Designing a minibinder for ribosomal protein bS20

The binder covered a helical surface of the small ribosomal subunit protein bS20, from Bacteria candidate phyla, where leucine, methionine and alanine lay among polar and mostly basic side chains. The starting minibinder, 91 residues long, faced this surface with its first two helices.

Target sequence: MPNKRAAMKDLRQSKKRQARNIKMQTHVKHSYKDIQTLLRMGKTGEATQALLAFQKTADKAARGKSVHRNKANRMKSRLMKRLAGA

Starting binder: SSEEIRELRMMFRYSEREARRAFRRIRRNGGASPEDREELEMLRLELRFVLFLLRQPFKRASPRERRIIREIIREARRLLREVEREIRRAQ

The two are predicted to dock like this:
Amino acid sequence: MPNKRAAMKDLRQSKKRQARNIKMQTHVKHSYKDIQTLLRMGKTGEATQALLAFQKTADKAARGKSVHRNKANRMKSRLMKRLAGA
Amino acid sequence: SSEEIRELRMMFRYSEREARRAFRRIRRNGGASPEDREELEMLRLELRFVLFLLRQPFKRASPRERRIIREIIREARRLLREVEREIRRAQ
């Protein structure tokens, strides 16, 4: 049977990872929505600045597996496409 | 205008760092994983996006700023070719 002390440490570390993942997912979602809002308002310059920060955030979330790589890539591609069309 | 040029240079340098990281990882692992291939495709899109924005007119750009823009375009085109080579090697 696994050591109770080691099992409790594993549980604490798992919960900490889960909380970090949720926080990162929320950050990515809010950053994405903020850029969409800027685009709707016609603030293309501000949206471009925010896109640079979003690229870093989305890539970090994908590397840490908080967000699937395919989703992060689709989000980046969608924003770039809208900015190019603007 | 100098703020716009600076932002685009920062965007290029970000993509450049990510591309170099991917190149090192692919060399270390002896080849591109499916995830590496997807990242290379995204880097290609990012570099094409930067080049698209750099081709747009920059109002009131000084001769110095125009030289900077031309240099970034040259560097981005070179990196784009490197990324495209890596994509072909992964096939």
């Amino acid at each position: 049977m696994p050591n109770k002390r080691a099992a409790m440490k594993d549980l604490r570390q798992s919960k900490k990872r889960q909380a970090r993942n949720i926080k990162m997912q929320t950050h990515v979602k809010h950053s994405y929505k903020d850029i969409q809002t800027l685009l709707r308002m016609g603030k293309t310059g501000e949206a471009t600045q925010a896109l640079l920060a979003f690229q870093k955030t989305a890539d970090k979330a994908a590397r840490g597996k908080s967000v699937h790589r395919n989703k992060a890539n689709r989000m980046k591609s969608r924003l770039m496409k809208r900015l190019a069309g603007a | 205008s100098s703020e716009e040029i600076r932002e685009l240079r920062m965007m290029f340098r970000y993509s450049e760092r990510e591309a170099r990281r991917a190149f090192r990882r692919i060399r270390r692992n002896g080849g591109a994983s499916p995830e590496d291939r997807e990242e290379l495709e995204m880097l290609r899109l990012e570099l094409r996006f930067v080049l698209f924005l750099l081709r747009q007119p920059f109002k009131r750009a000084s001769p110095r700023e125009r030289r900077i823009i031309r240099e970034i375009i040259r560097e981005a085109r070179r990196l784009l070719r490197e990324v495209e080579r890596e994509i072909r090697r992964a096939q």

All structures and binding outcomes here were predicted from modelled interfaces, and none was measured. Each trial made substitutions in the best binder so far, called the parent sequence, and was compared with it.

Trial 1. Upon Glu46Arg, the complex was predicted to form less readily. On the binder's second helix, Glu46 had formed a salt bridge with target Lys76 and packed against Met80, despite lying near the acidic Asp59. The variant had no reliable placement, but facing a lysine with another positive charge plausibly cost more than it gained. The parent sequence stayed.

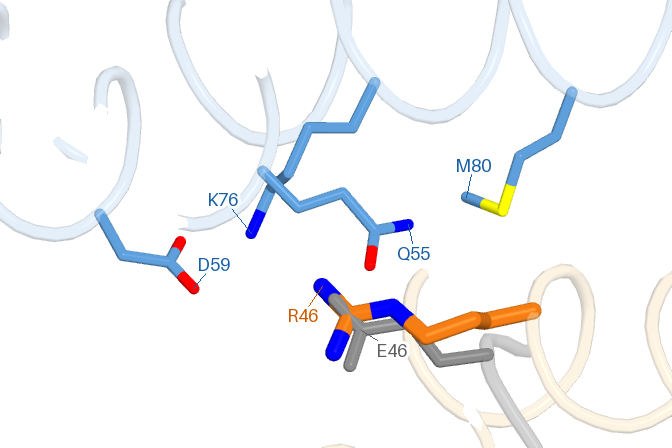
Glu46Arg near target Gln55, Asp59, Lys76 and Met80, with the old side chain gray, the new one orange and target residues blue. These views use one predicted model apiece and draw its polar contacts as dashes; the text goes by what most predictions agree on, which may be fewer bonds.

Trial 2. With Met10Glu and Gln56Arg, the complex was expected to be much more stable. Binder position 10, on the first helix, lay against target Leu52 before and after, while loop position 56 made no lasting contact as either residue. These contacts did not explain the gain. Both substitutions entered the parent sequence.

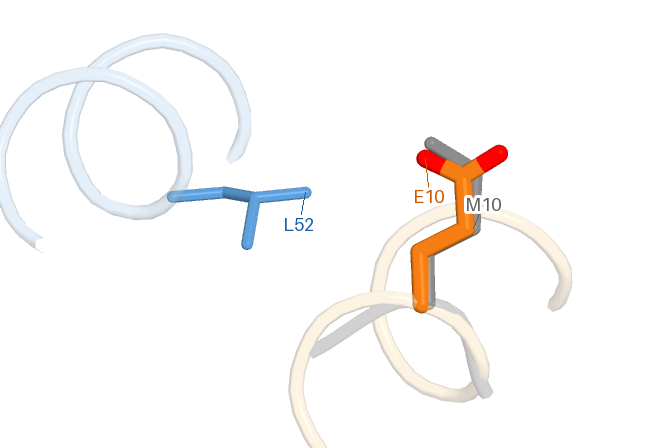
Met10Glu beside target Leu52.

Trial 3. For Leu45Asn with Glu46Phe, the computed verdict was strongly detrimental. Binder Leu45 had rested on target Ser77 and Met80, next to the Glu46 salt bridge. No dependable pose emerged. Replacing a nonpolar packing residue with an amide, and a paired charge with a ring, may have spoiled both interactions. Neither was kept.

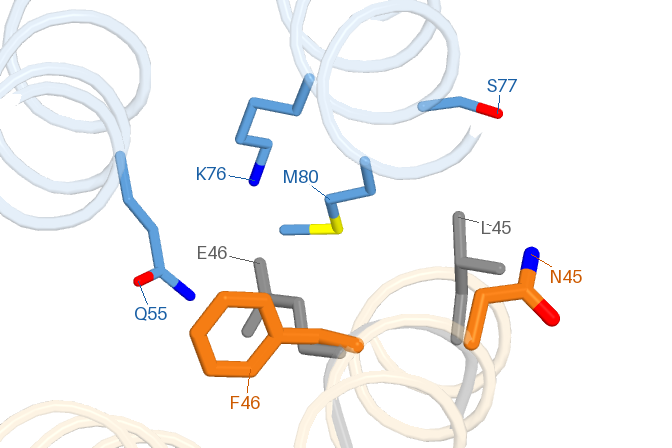
Glu46Phe and Leu45Asn, laid onto the earlier pose, with target Gln55, Lys76, Ser77 and Met80.

Trial 4. Glu38Tyr with Leu45Met was predicted to reduce affinity sharply. Binder Glu38, on the second helix, had only grazed target Arg69, Asn70 and Asn73. Tyrosine removed a negative charge near that arginine, and methionine put a more flexible chain where leucine had packed. With the variant's position uncertain, the cause remained open, and both were dropped.

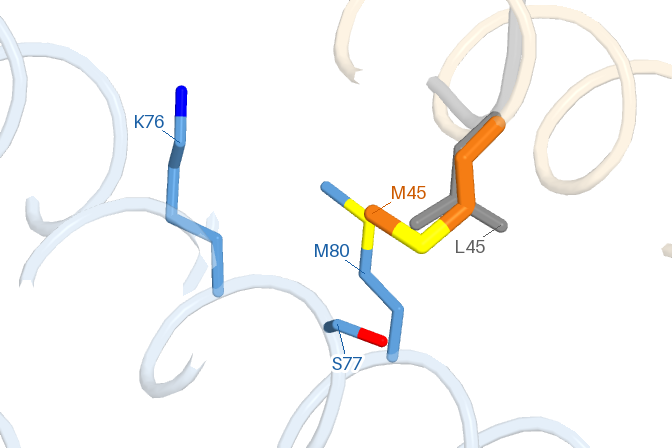
Leu45Met with target Lys76, Ser77 and Met80.

Trial 5. With Met42Gln and Glu46Asn present, the binder's modelled hold loosened greatly. Met42, on the second helix, had spanned target Asn73, Lys76 and Met80, whereas glutamine reached only Asn73. Asn46 still touched Met80 but had no charge to pair with Lys76. Binder Leu53 also replaced Phe49 against target Leu83. Lost packing and the lost salt bridge probably both mattered, and the pair was discarded.

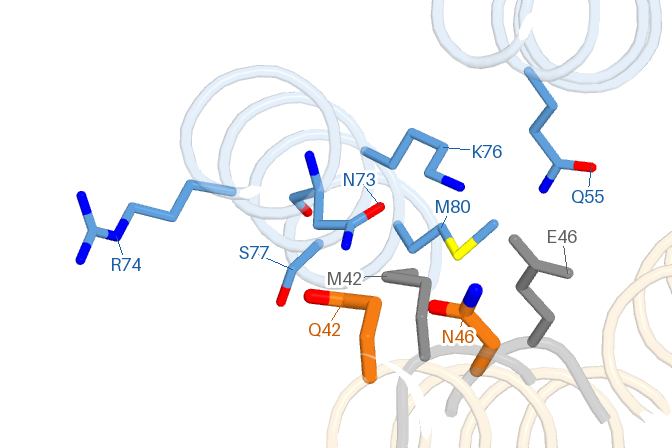
Met42Gln and Glu46Asn with target Gln55, Asn73, Arg74, Lys76, Ser77 and Met80.

Trial 6. In the modelled complex, the Met11Trp and Phe52Met variant bound far less favorably than the parent sequence. On the first helix, Trp11 kept methionine's contact with target Leu52 and added Gln55 and Met80. On the second, Met52 met target Ala84 as phenylalanine had. However, binder Glu18 lost a salt bridge to target Arg63. The bulky indole may have disturbed how the helix sat, despite touching more of the target. Neither substitution was retained.

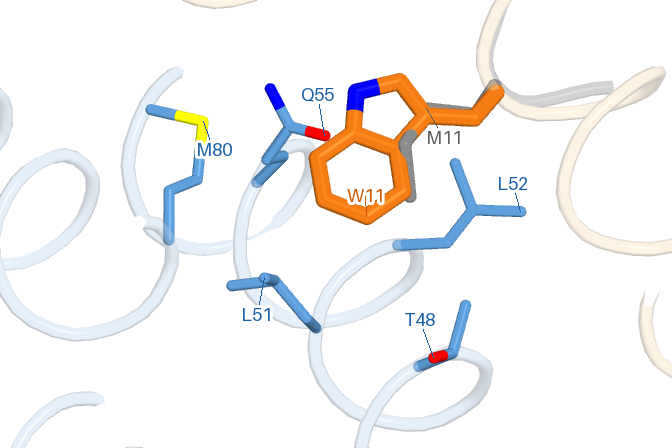
Met11Trp among target Thr48, Leu51, Leu52, Gln55 and Met80.

Trial 7. Upon Leu8Pro and Tyr14Ile, the complex was predicted to form far less readily. Binder Leu8 had merely brushed target Thr48, but Tyr14 had packed along Gln55 and Lys56 and hydrogen-bonded to Asp59. The variant could not be placed with confidence. Proline tends to break helices, and isoleucine lacks tyrosine's hydroxyl, so either could have been responsible. The parent sequence stood.

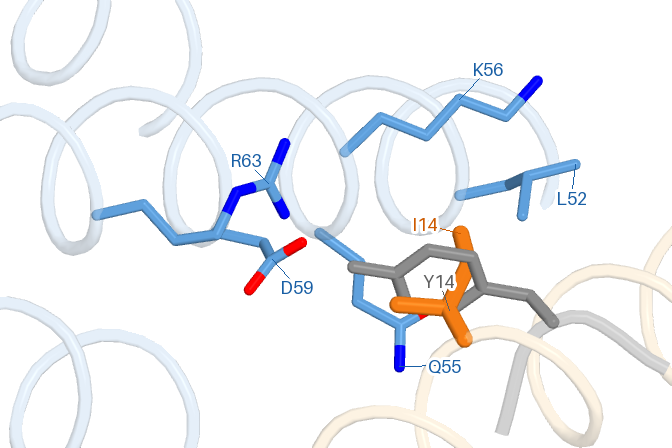
Tyr14Ile with target Leu52, Gln55, Lys56, Asp59 and Arg63.

Trial 8. With Glu46Asp and Phe49Met, the complex was expected to be less stable. The shorter Asp46 kept the bridge to target Lys76 and hydrogen-bonded to Gln55, but left Met80. Binder Phe49 had packed on target Leu51, Met80 and Leu83, and methionine traded Leu83 for Lys76. The binder shifted, its Glu35 and Glu39 gaining salt bridges while Tyr14 lost its bond to Asp59 and Met42 left Lys76. The new charge pairs apparently did not make up for the original fit, and the variant was set aside.

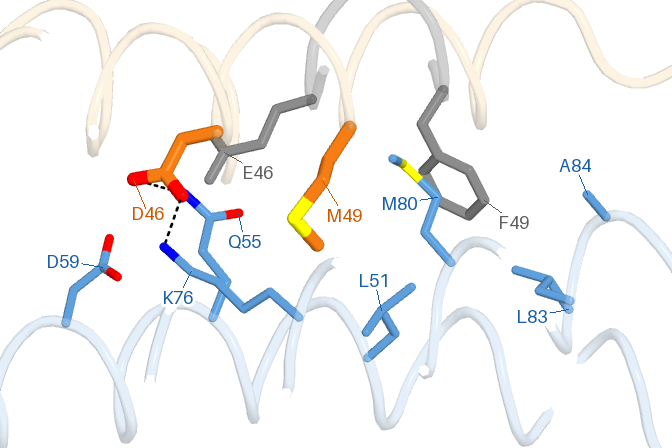
Phe49Met and Glu46Asp with target Leu51, Gln55, Asp59, Lys76, Met80, Leu83 and Ala84.

Trial 9. For Glu18Asp with Phe52Leu, the computed verdict was heavily unfavorable. Glu18, on the binder's first helix, had bridged to target Arg63 while lying near the like-charged Asp59, and Phe52 had covered Ala84. No trustworthy pose resulted. Aspartate may have kept the repulsion while reaching the arginine less well, though the smaller Leu52 could also have contributed. Neither was carried forward.

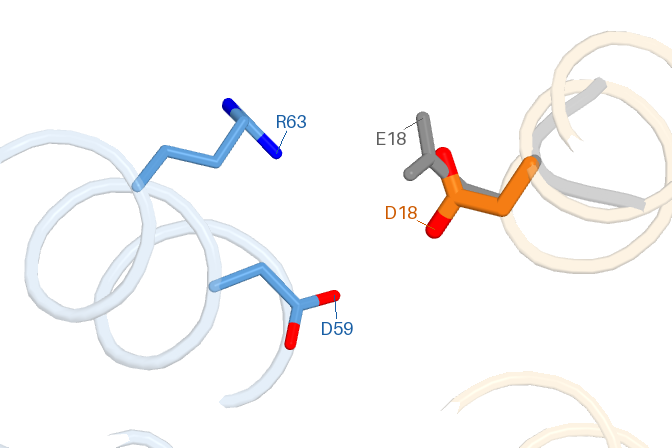
Glu18Asp, laid onto the earlier pose, with target Asp59 and Arg63.

Trial 10. Glu18Lys was predicted to enhance affinity greatly. Lysine gave up the bridge to target Arg63 and formed one with Asp59, although it came near Lys76. Binder Met11 gained packing on target Leu51, and Tyr14 on Leu52, while binder Arg21 no longer lay close to Arg63. Turning repulsion from Asp59 into attraction probably seated the first helix better. This single substitution joined the parent sequence.

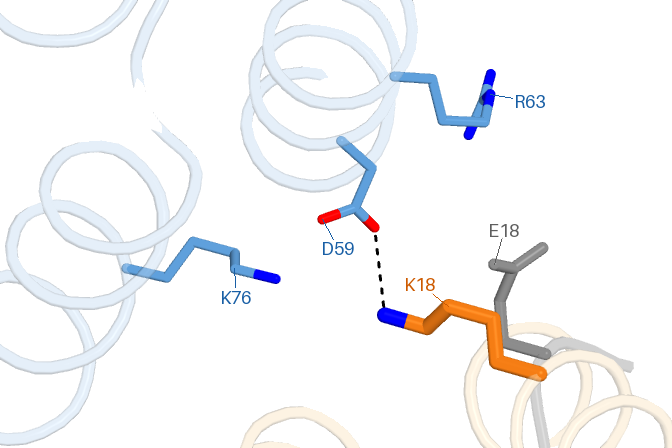
Glu18Lys with target Asp59, Arg63 and Lys76.

Trial 11. With Glu7Thr and Leu45Ile present, the modelled hold tightened. On the first helix, Thr7 lost glutamate's hydrogen bond to target Gln49 but packed on both Thr48 and Gln49. Ile45 touched Ser77 and Met80 only lightly, while binder Met42 gained Ser77, Leu53 gained Leu83 and Tyr14 left Leu52. The compact, branched side chains may have let their neighbors settle, though neither could be credited alone. Both were carried forward.

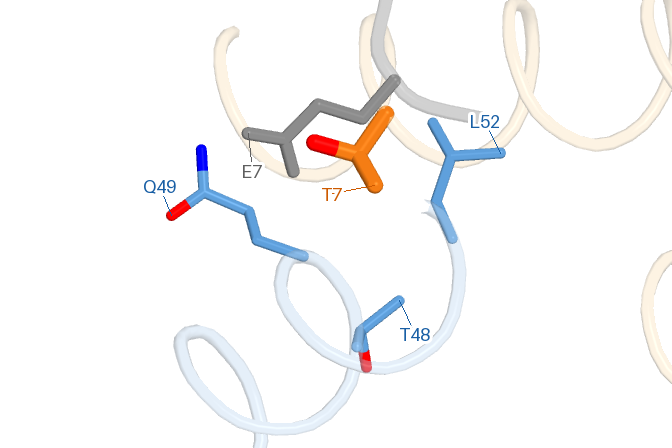
Glu7Thr with target Thr48, Gln49 and Leu52.

Trial 12. In the modelled complex, the Met11Glu and Glu38Phe variant bound much less favorably. Binder Glu11 kept target Leu52 and made polar bonds to Gln55 and Lys56, but lost Leu51. Phe38 lay on Asn70 and Asn73, giving up the salt bridge Glu38 had by then formed with Arg69. Binder Thr7 lost its packing too. A charge beside leucines and a ring among polar residues both seemed poor matches, and neither was kept.

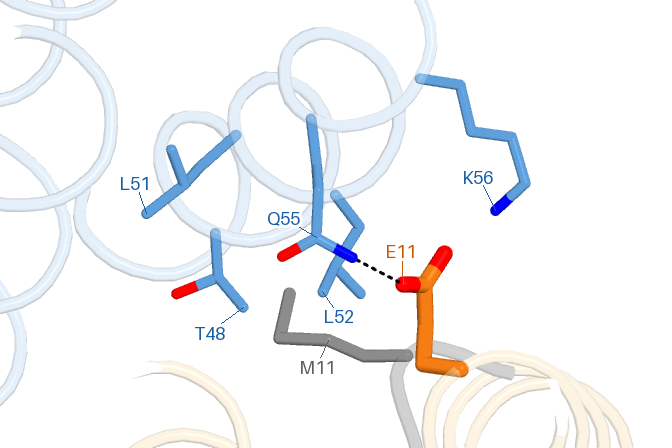
Met11Glu with target Thr48, Leu51, Leu52, Gln55 and Lys56.

Trial 13. Upon Phe49Tyr and Leu53Phe, the complex was predicted to form about as readily. Binder Tyr49 kept target Met80 and Ala84 and gained Lys81, but left Leu51 and Leu83. One turn along the second helix, Phe53 covered Met80, Leu83 and Ala84, where leucine had met only Leu83. The added packing may have offset what was lost. The parent sequence was unchanged.

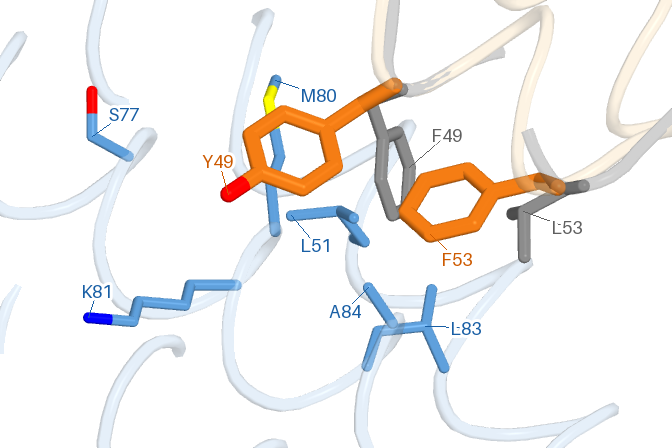
Phe49Tyr and Leu53Phe with target Leu51, Ser77, Met80, Lys81, Leu83 and Ala84.

Trial 14. With Glu35Tyr and Glu38Gln, the complex was expected to be about as stable as before. Binder Tyr35 packed on target Arg69, as glutamate had, and added a backbone hydrogen bond. Gln38 exchanged the salt bridge for hydrogen bonds to Arg69 and Asn70, and binder Glu10 paired with target Lys56. These polar contacts seemed an even trade, and the substitutions were not adopted.

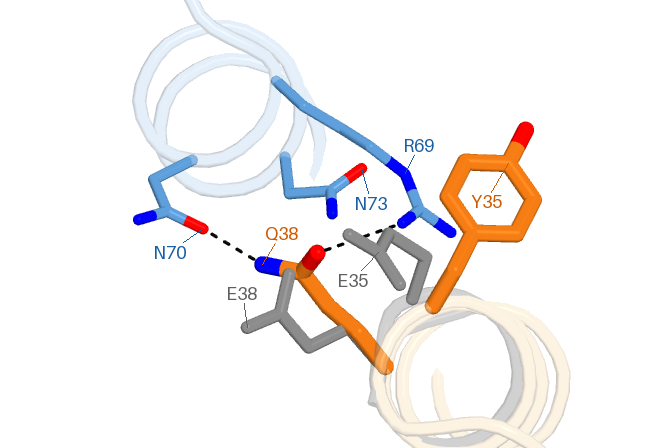
Glu38Gln and Glu35Tyr with target Arg69, Asn70 and Asn73.

Trial 15. For Phe52Leu alone, the computed verdict was inconsequential. Leucine scarcely reached target Ala84, but binder Arg56 hydrogen-bonded to the backbone of Leu83, and Glu10 bridged to target Lys56. The ring thus appeared dispensable, which pointed to Glu18Asp as the likelier problem in trial 9, although the parent sequence had changed since. Phe52 stayed.

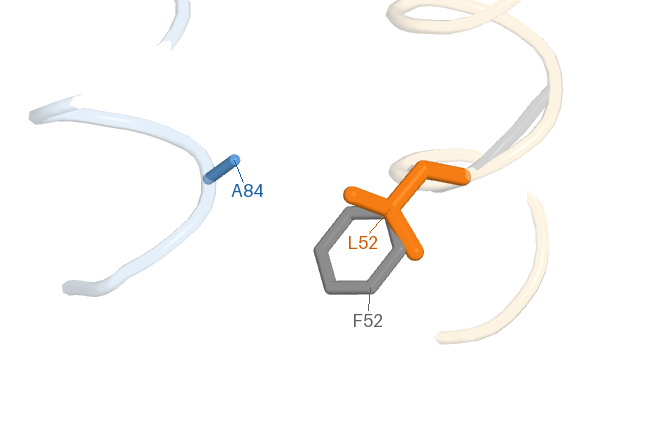
Phe52Leu beside target Ala84.

Trial 16. Thr7His with Met11Ala was predicted to reduce affinity substantially. Binder His7 kept target Gln49 but lost Thr48, and Ala11 only skimmed Thr48 and Leu52, where methionine had packed on both Leu51 and Leu52. Binder Leu53 moved from Leu83 to Thr48. Alanine probably left the space beside the leucines underfilled, though histidine may have shared the blame. Both were dropped.

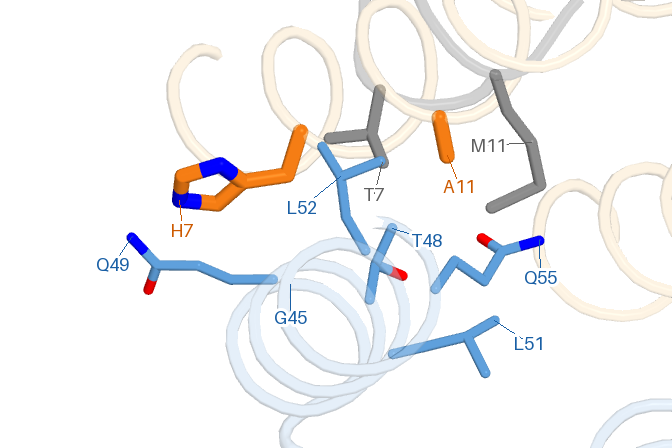
Thr7His and Met11Ala with target Gly45, Thr48, Gln49, Leu51, Leu52 and Gln55.

The best design was the one from trial 11, carrying Glu7Thr, Met10Glu, Glu18Lys, Leu45Ile and Gln56Arg. It was predicted to bind far better than the start, with a confidently modelled interface in which binder Arg56 hydrogen-bonded to the backbone of target Ala84 and Ala86.

Final binder: SSEEIRTLREMFRYSERKARRAFRRIRRNGGASPEDREELEMLRIELRFVLFLLRRPFKRASPRERRIIREIIREARRLLREVEREIRRAQ

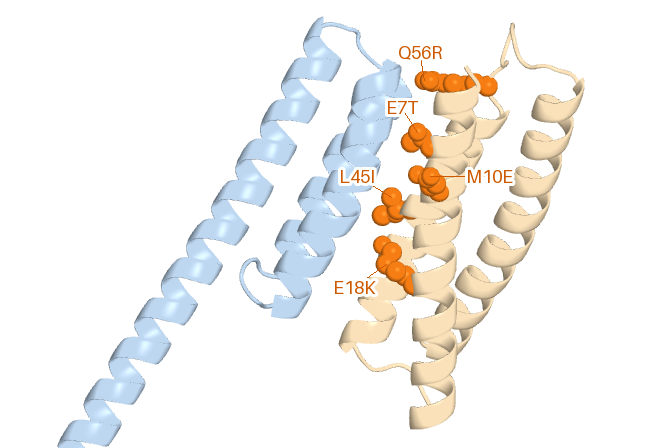
The whole final complex, with the target pale blue, the binder pale orange and side chains that differ from the start as orange spheres.

The predictions favored a nonpolar center on the binder: Met11 against target Leu51 and Leu52, Met42 along Lys76 and Met80, and an aromatic residue at 49 over Met80, with a hydrophobic residue at 53 on Leu83. Around it they favored matched polar partners, most clearly Lys18 for target Asp59 and Glu46 for Lys76, along with Tyr14 bonding to Asp59 and glutamate or glutamine at 38 for Arg69. Thr7 with Ile45, and Glu10 with Arg56, helped as pairs, while positions 35 and 52 had some latitude.

The predictions argued against an acid at 18 or arginine at 46. Less certainly, since these came with other substitutions, they disfavored bulky, tiny or charged residues at 11, aromatic rings at 38, amides at 42, 45 or 46, and proline in the first helix.